Nanobody variants against human Toll-like receptor 5

The surface we are looking at is a patch of helices and loops, with a little strand, where aromatic and aliphatic side chains lie among charged ones. It belongs to human Toll-like receptor 5 (TLR5), the innate immune sensor of bacterial flagellin, and the binder covering it is a nanobody. Every structure and outcome here is a computed prediction, and none comes from an assay.

Here is the target sequence: YKYDAYLCFSSKDFTWVQNALLKHLDTQYSDQNRFNLCFEERDFVPGENRIANIQDAIWNSRKIVCLVSRHFLRDGWCLEAFSYAQGRCLSDLNSALIMVVVGSLSQYQLMKHQSIRGFVQKQQYLRWPEDLQDVGWFLHKLSQQI

And here is the starting nanobody: EVQLVESGGGLVQPGGSLRLSCAASGFTFGDYFMGWFRQAPGQEREFVALISWTGGSTLYSDSAKGRFTISRDNAKNTVYLQMNSLKPEDTGVYFCAAVQHIYFAEQEYDYWGQGTQVTVSS

Here is the predicted structure of the unmutated complex.
């Protein structure tokens, strides 16, 4: 695989993703970081259509991390990427898709969205912590799943 | 259309108390962490306190611990800062701030109030 993980997120969440995840996980942000990550704002090929870039990112990455916020759920491209990543996981017989819930989304609110309902019903997701003291433990746990 | 309006500031003697309020409108209050910051003349804005969207988690600066209490009332879209045992070094403009996604207390916040003056002087 070209990448350890593809981070799929709404562009409206980019500042948070950069500061919360990329600065701590991505090798291009620091030599001390562990993973070679892919994300749209840096790694998508200009001039190719967006769906081709998404498909390439999904198939060239060992893991797919979907950062599911309210912005993610309102973004048709993010939902399409989730559906493509699920299709890959079924064909690989491996769980390559990691779902991370970000924000004050309840399980009830998440269940309203067909694309993610299977993961939500099985409680197959991580939740970004409400308590700032738990951020270090969360990053460790996410790193173990990548 | 987003507004954060602070109130409750004023002049108080050392050892006194004040209760600040911040009324929020124009966004879904229950989706946001709320914070208080302060800025003394000639100094950078500094973190004071933070409360999670449910109120289940709070964080305080070292200077605020044990003296200040942050709370929120989601039914009234309001966050509070109870300040006790006030000292002259607590003097400054106090700002309410809101952020949807949190990673550090001193990160950039999405929305800021205009501030309310607190002066602690004999």
């Amino acid at each position: 695989y070209k990448y350890d993980a593809y981070l799929c997120f709404s562009s409206k969440d980019f500042t948070w993703v950069q500061n919360a995840l990329l600065k701590h996980l991505d090798t291009q942000y620091s030599d001390q970081n562990r993973f070679n990550l892919c994300f749209e704002e840096r790694d998508f090929v200009p001039g190719e259509n967006r769906i081709a870039n998404i498909q390439d990112a999904i198939w060239n990455s060992r893991k797919i991390v979907c950062l599911v916020s309210r912005h993610f759920l309102r973004d048709g491209w993010c939902l399409e990427a989730f559906s493509y990543a699920q299709g890959r996981c079924l064909s690989d017989l491996n769980s390559a898709l990691i779902m991370v819930v970000v924000g004050s989304l309840s399980q009830y609110q998440l269940m309203k969205h067909q694309s993610i309902r299977g993961f939500v019903q099985k409680q197959q997701y991580l939740r970004w912590p409400e308590d700032l003291q738990d951020v270090g433990w969360f990053l460790h746990k996410l790193s173990q799943q990548i | 259309e987003v507004q954060l309006v602070e109130s409750g500031g004023g002049l108080v003697q050392p050892g006194g108390s004040l209760r600040l309020s911040c009324a929020a409108s124009g966004f879904t209050f229950g989706d946001y962490f709320m914070g208080w910051f302060r800025q003394a003349p000639g100094q950078e804005r500094e973190f004071v306190a933070l409360i999670s969207w449910t109120g289940g988690s709070t964080l305080y600066s070292d200077s605020a611990k044990g003296r200040f209490t942050i709370s929120r009332d989601n039914a009234k879209n309001t966050v509070y800062l109870q300040m006790n045992s006030l000292k002259p070094e607590d003097t400054g403009v106090y700002f309410c701030a809101a952020v949807q996604h949190i990673y550090f207390a001193e990160q950039e916040y999405d929305y800021w109030g205009q501030g309310t003056q607190v002066t602690v002087s004999s």

I number each chain sequentially, without an antibody scheme. Each mutant is built on, and compared with, the best design so far, which I call the current lead.

We begin in the binder's CDR3 loop with H to W at position 101. The histidine hydrogen bonds to target D13 and rests against target W16 and V102. What happens to predicted binding is that it drops sharply. No reliable pose emerges, perhaps because the double ring is too bulky here, and we keep histidine.

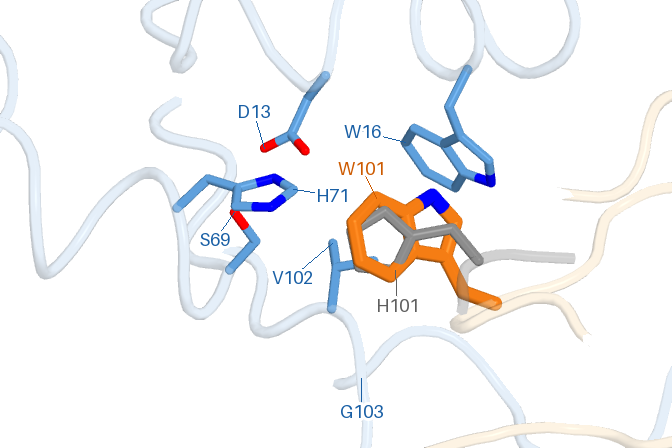
H to W at position 101, with the old side chain gray, the new one orange, and target D13, W16, S69, H71, V102 and G103 blue. Throughout, dashed lines are the polar contacts of just the one model drawn; the text counts only contacts that most of the models share.

In CDR2, take G to N at position 55, where glycine only grazes target E130. After this edit, the binder is predicted to bind far more loosely. Its placement becomes uncertain. So slight a contact does not explain the loss, though the loop may need glycine's backbone freedom. Glycine stays.

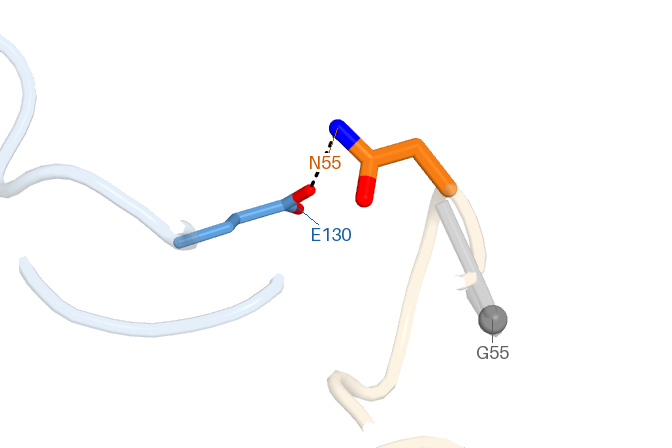
G to N at position 55 with target E130, the old binder overlaid on the new pose.

Nearby is S to T at position 52. This serine sits against target E130 and hydrogen bonds to it. With threonine, the binder is expected to bind much less avidly. The hydroxyl survives, yet there is no dependable pose, which suggests little room for an added methyl.

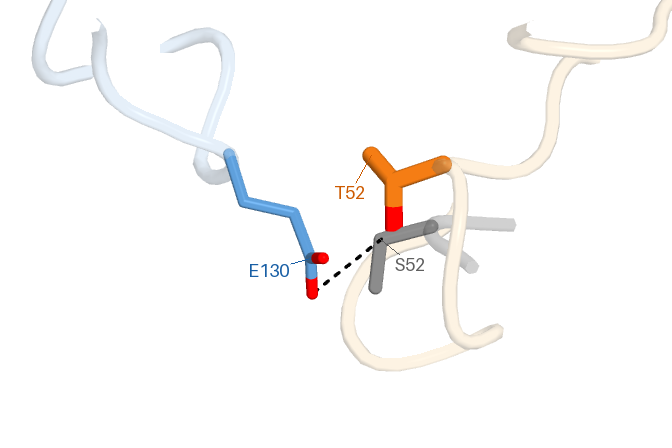
S to T at position 52, shown with target E130.

The next mutant replaces that same partner of target E130, with S to Y at position 52. Predicted binding falls steeply. The binder finds no convincing placement, plausibly because a large ring cannot put its hydroxyl where serine does.

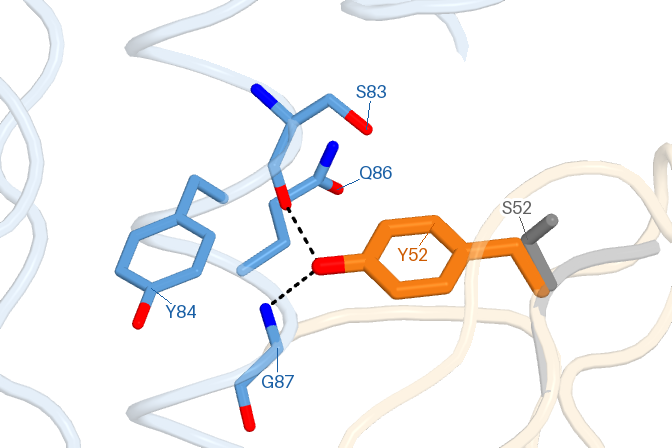
S to Y at position 52 with target S83, Y84, Q86 and G87, the old binder overlaid on the new pose.

What about S to V at position 52, again starting from the serine bonded to target E130? The binder is predicted to hold on far more loosely, and its pose cannot be trusted. Valine branches like threonine and lacks the hydroxyl. All three replacements are larger than serine, so I infer a cramped site, and serine stays.

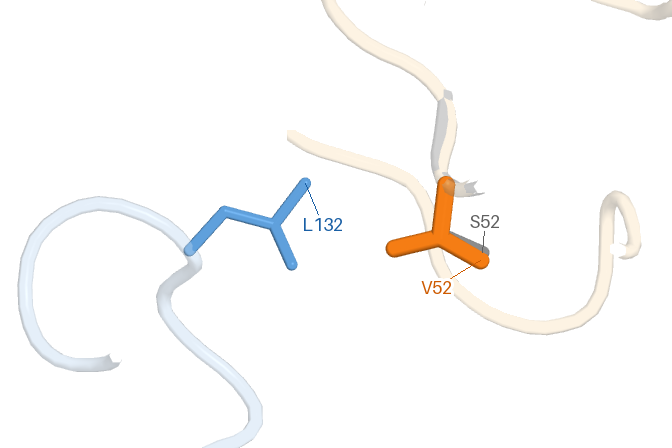
S to V at position 52 with target L132, the old binder overlaid on the new pose.

Now consider H to Y at position 101, replacing the histidine that touches target D13, W16 and V102. With this edit, the binder is predicted to bind more avidly. Tyrosine gives up the D13 bond but lies against target W16, S69, H71, V102 and G103, while binder T54 loses its packing on target E130. A single ring with a hydroxyl seems to fill this space in a way tryptophan cannot. This mutant becomes the current lead.

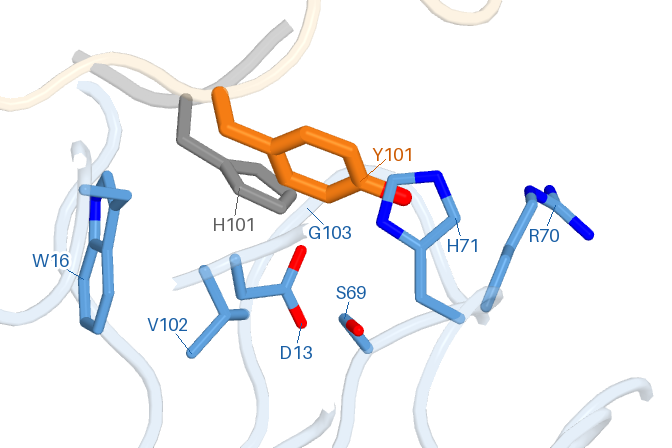
H to Y at position 101, among target D13, W16, S69, R70, H71, V102 and G103.

Back in CDR2 we have W to S at position 53, where tryptophan covers target G103, S104 and E130. What happens to modelled binding is that it goes down a long way. No pose is secure, presumably because serine cannot replace that broad, flat surface. The current lead stands.

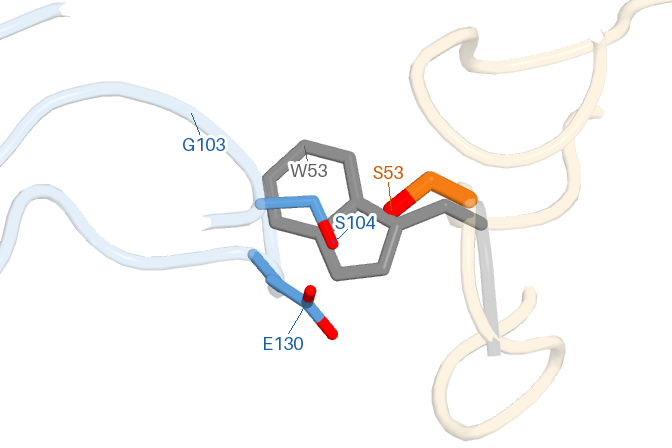
W to S at position 53, with target G103, S104 and E130.

In CDR1, the edit is F to G at position 33, whose ring leans on target E130. Afterward, the binder is expected to bind much more loosely. Glycine makes no lasting contact, binder W53 loses target S104, and the backbone of binder I102 loses a bond to target W16. CDR2 gains contacts with target E130 and D131, but apparently these cannot make up for the missing ring. We leave this edit behind.

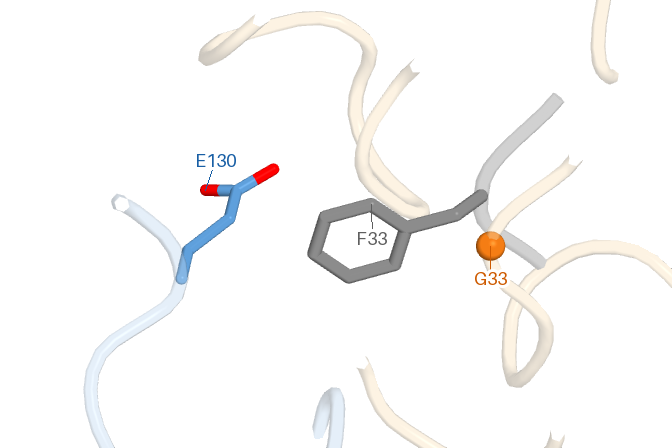
F to G at position 33, shown with target E130.

Next is W to D at position 53, exchanging the ring over target G103, S104 and E130 for an acid. This mutant is predicted to bind far less avidly, and it has no credible pose. Lost packing is the probable cause, perhaps compounded by repulsion from E130. Tryptophan stays.

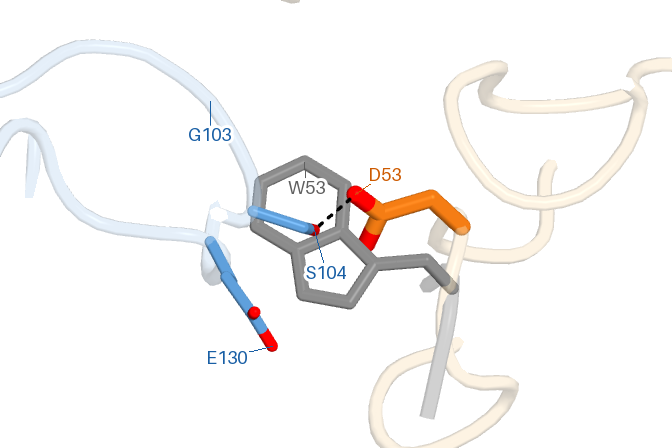
W to D at position 53, with target G103, S104 and E130.

Now take F to Y at position 33, the ring beside target E130. Predicted binding goes up. Tyrosine hydrogen bonds to the backbone of E130, and binder T54 regains its packing on that residue. Keeping a ring while adding a polar group seems to suit this loop of the target. This is now the current lead.

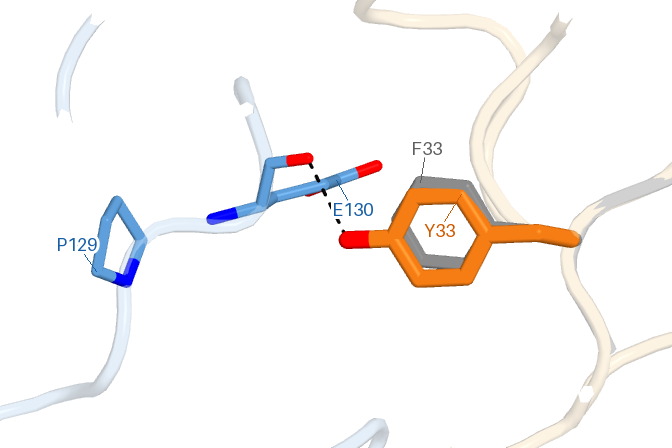
F to Y at position 33, with target P129 and E130.

Three edits arrive together: G to S at position 30, I to M at position 102, and F to D at position 104. Binder G30 brushes target S104, and binder F104 brushes target L132. Binder I102 presses on L132 and bonds through its backbone to target W16. After these edits, the binder is expected to bind slightly tighter. Its S30 and D104 remain marginal, while M102 keeps isoleucine's contacts and adds a backbone bond to target W128. Flexible methionine may let CDR3 settle, but no edit can be credited alone. All three enter the current lead.

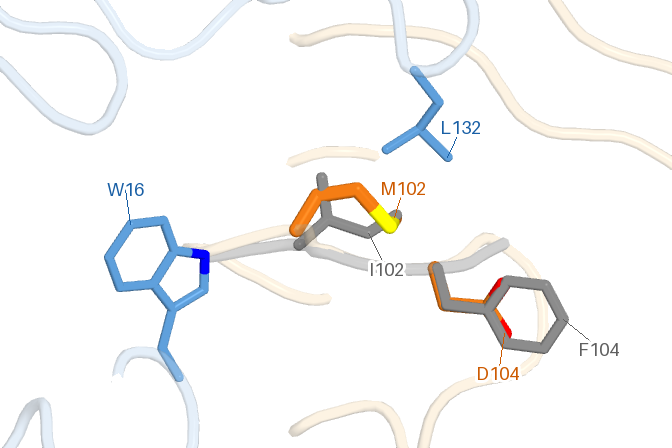
I to M at position 102 and F to D at position 104, with target W16 and L132.

Then comes Y to H at position 33, where tyrosine lies against target E130 and bonds to its backbone. With histidine, the binder is predicted to bind about as before. The packing remains, the bond goes, and binder Y103 gains a hydrogen bond to target N19. These changes may offset each other, and the current lead keeps tyrosine.

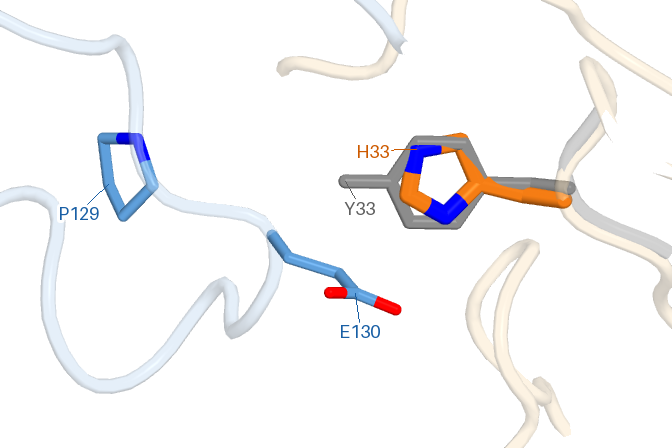
Y to H at position 33, with target P129 and E130.

The next mutant pairs W to N at position 53 with Q to D at position 100. The tryptophan spans target G103, S104 and E130, and the glutamine, in CDR3, just reaches target R70. What happens to computed binding is that it goes down. Binder N53 hydrogen bonds to target S104, D100 holds no stable contact, and Y103 gains a bond to target N19. Meanwhile binder T54, Y101 and M102 lose hydrogen bonds to target E130, R70 and W16, respectively. Losing the ring fits the earlier results at 53, though the two edits cannot be separated. Neither is kept.

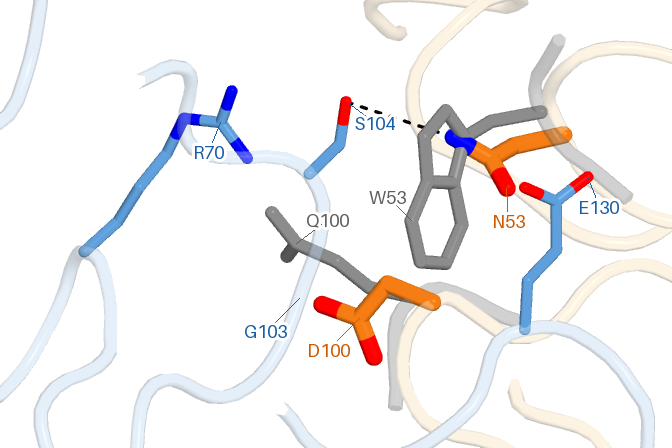
W to N at position 53 and Q to D at position 100, with target R70, G103, S104 and E130.

Another pair is Y to G at position 33 and M to Y at position 102. The old tyrosine engages target E130, and the methionine contacts target W16, W128 and L132. After both edits, the binder is expected to bind much as before. G33 has no lasting contact, but binder Y102 now lies against E130 and bonds to its backbone, keeping W128 and L132 while losing the W16 bond. Binder L59 and Y103 also gain contacts with target L132 and N19, respectively. My inference is that a ring from CDR3 stands in for the one removed from CDR1. The current lead is unchanged.

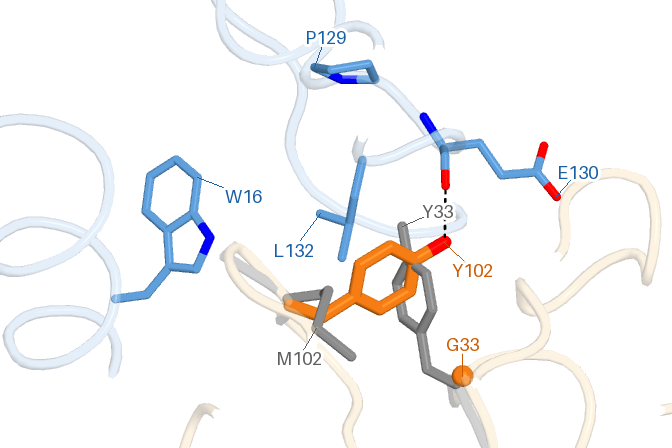
Y to G at position 33 and M to Y at position 102, with target W16, P129, E130 and L132.

Now combine T to S at position 54 with Q to E at position 100. The threonine rests on target E130 and bonds to it through both backbone and side chain, while the glutamine skims target R70. With these edits, the binder is predicted to bind more avidly. S54 gives up the packing but keeps both bonds, and E100 forms a salt bridge with R70. Glutamate plausibly reaches a charge that the shorter aspartate does not, although neither edit is tested alone. Both are carried forward.

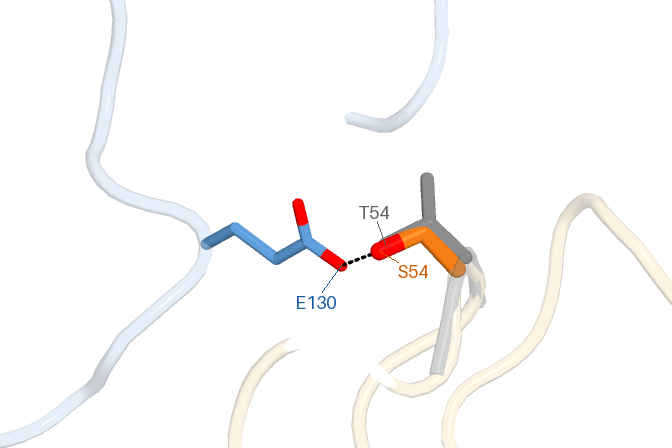
T to S at position 54, shown with target E130.

That mutant is the best of the series, with a confidently modelled interface and far better predicted binding than the start. Its sequence is: EVQLVESGGGLVQPGGSLRLSCAASGFTFSDYYMGWFRQAPGQEREFVALISWSGGSTLYSDSAKGRFTISRDNAKNTVYLQMNSLKPEDTGVYFCAAVEYMYDAEQEYDYWGQGTQVTVSS

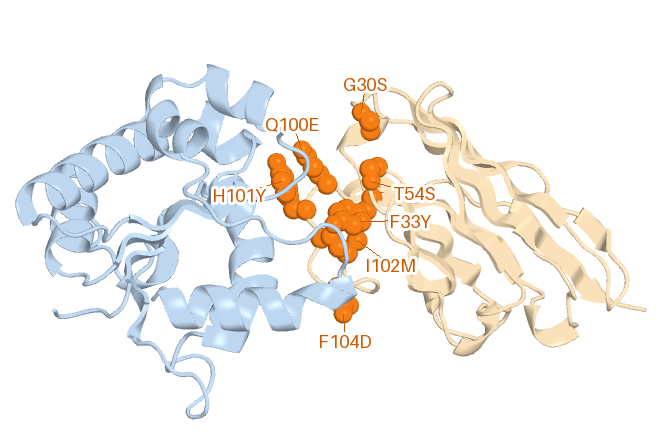
The whole final complex, with the target pale blue, the binder pale orange, and side chains that differ from the start as orange spheres.

So what does this target want? The predictions favor surrounding target E130 with small hydroxyl side chains at binder positions 52 and 54, tryptophan at 53, and a polar ring at 33, for which tyrosine at 102 may substitute. In CDR3 they favor tyrosine at 101, sharing target W16 with binder Y103, and a residue such as methionine at 102 to cover target L132. Target R70 is met by acids, binder D31 and E100. The predictions argue against enlarging binder S52, replacing G55 with asparagine, trading W53 for a small polar residue, putting tryptophan at 101, or removing the ring at 33 with nothing to take its place.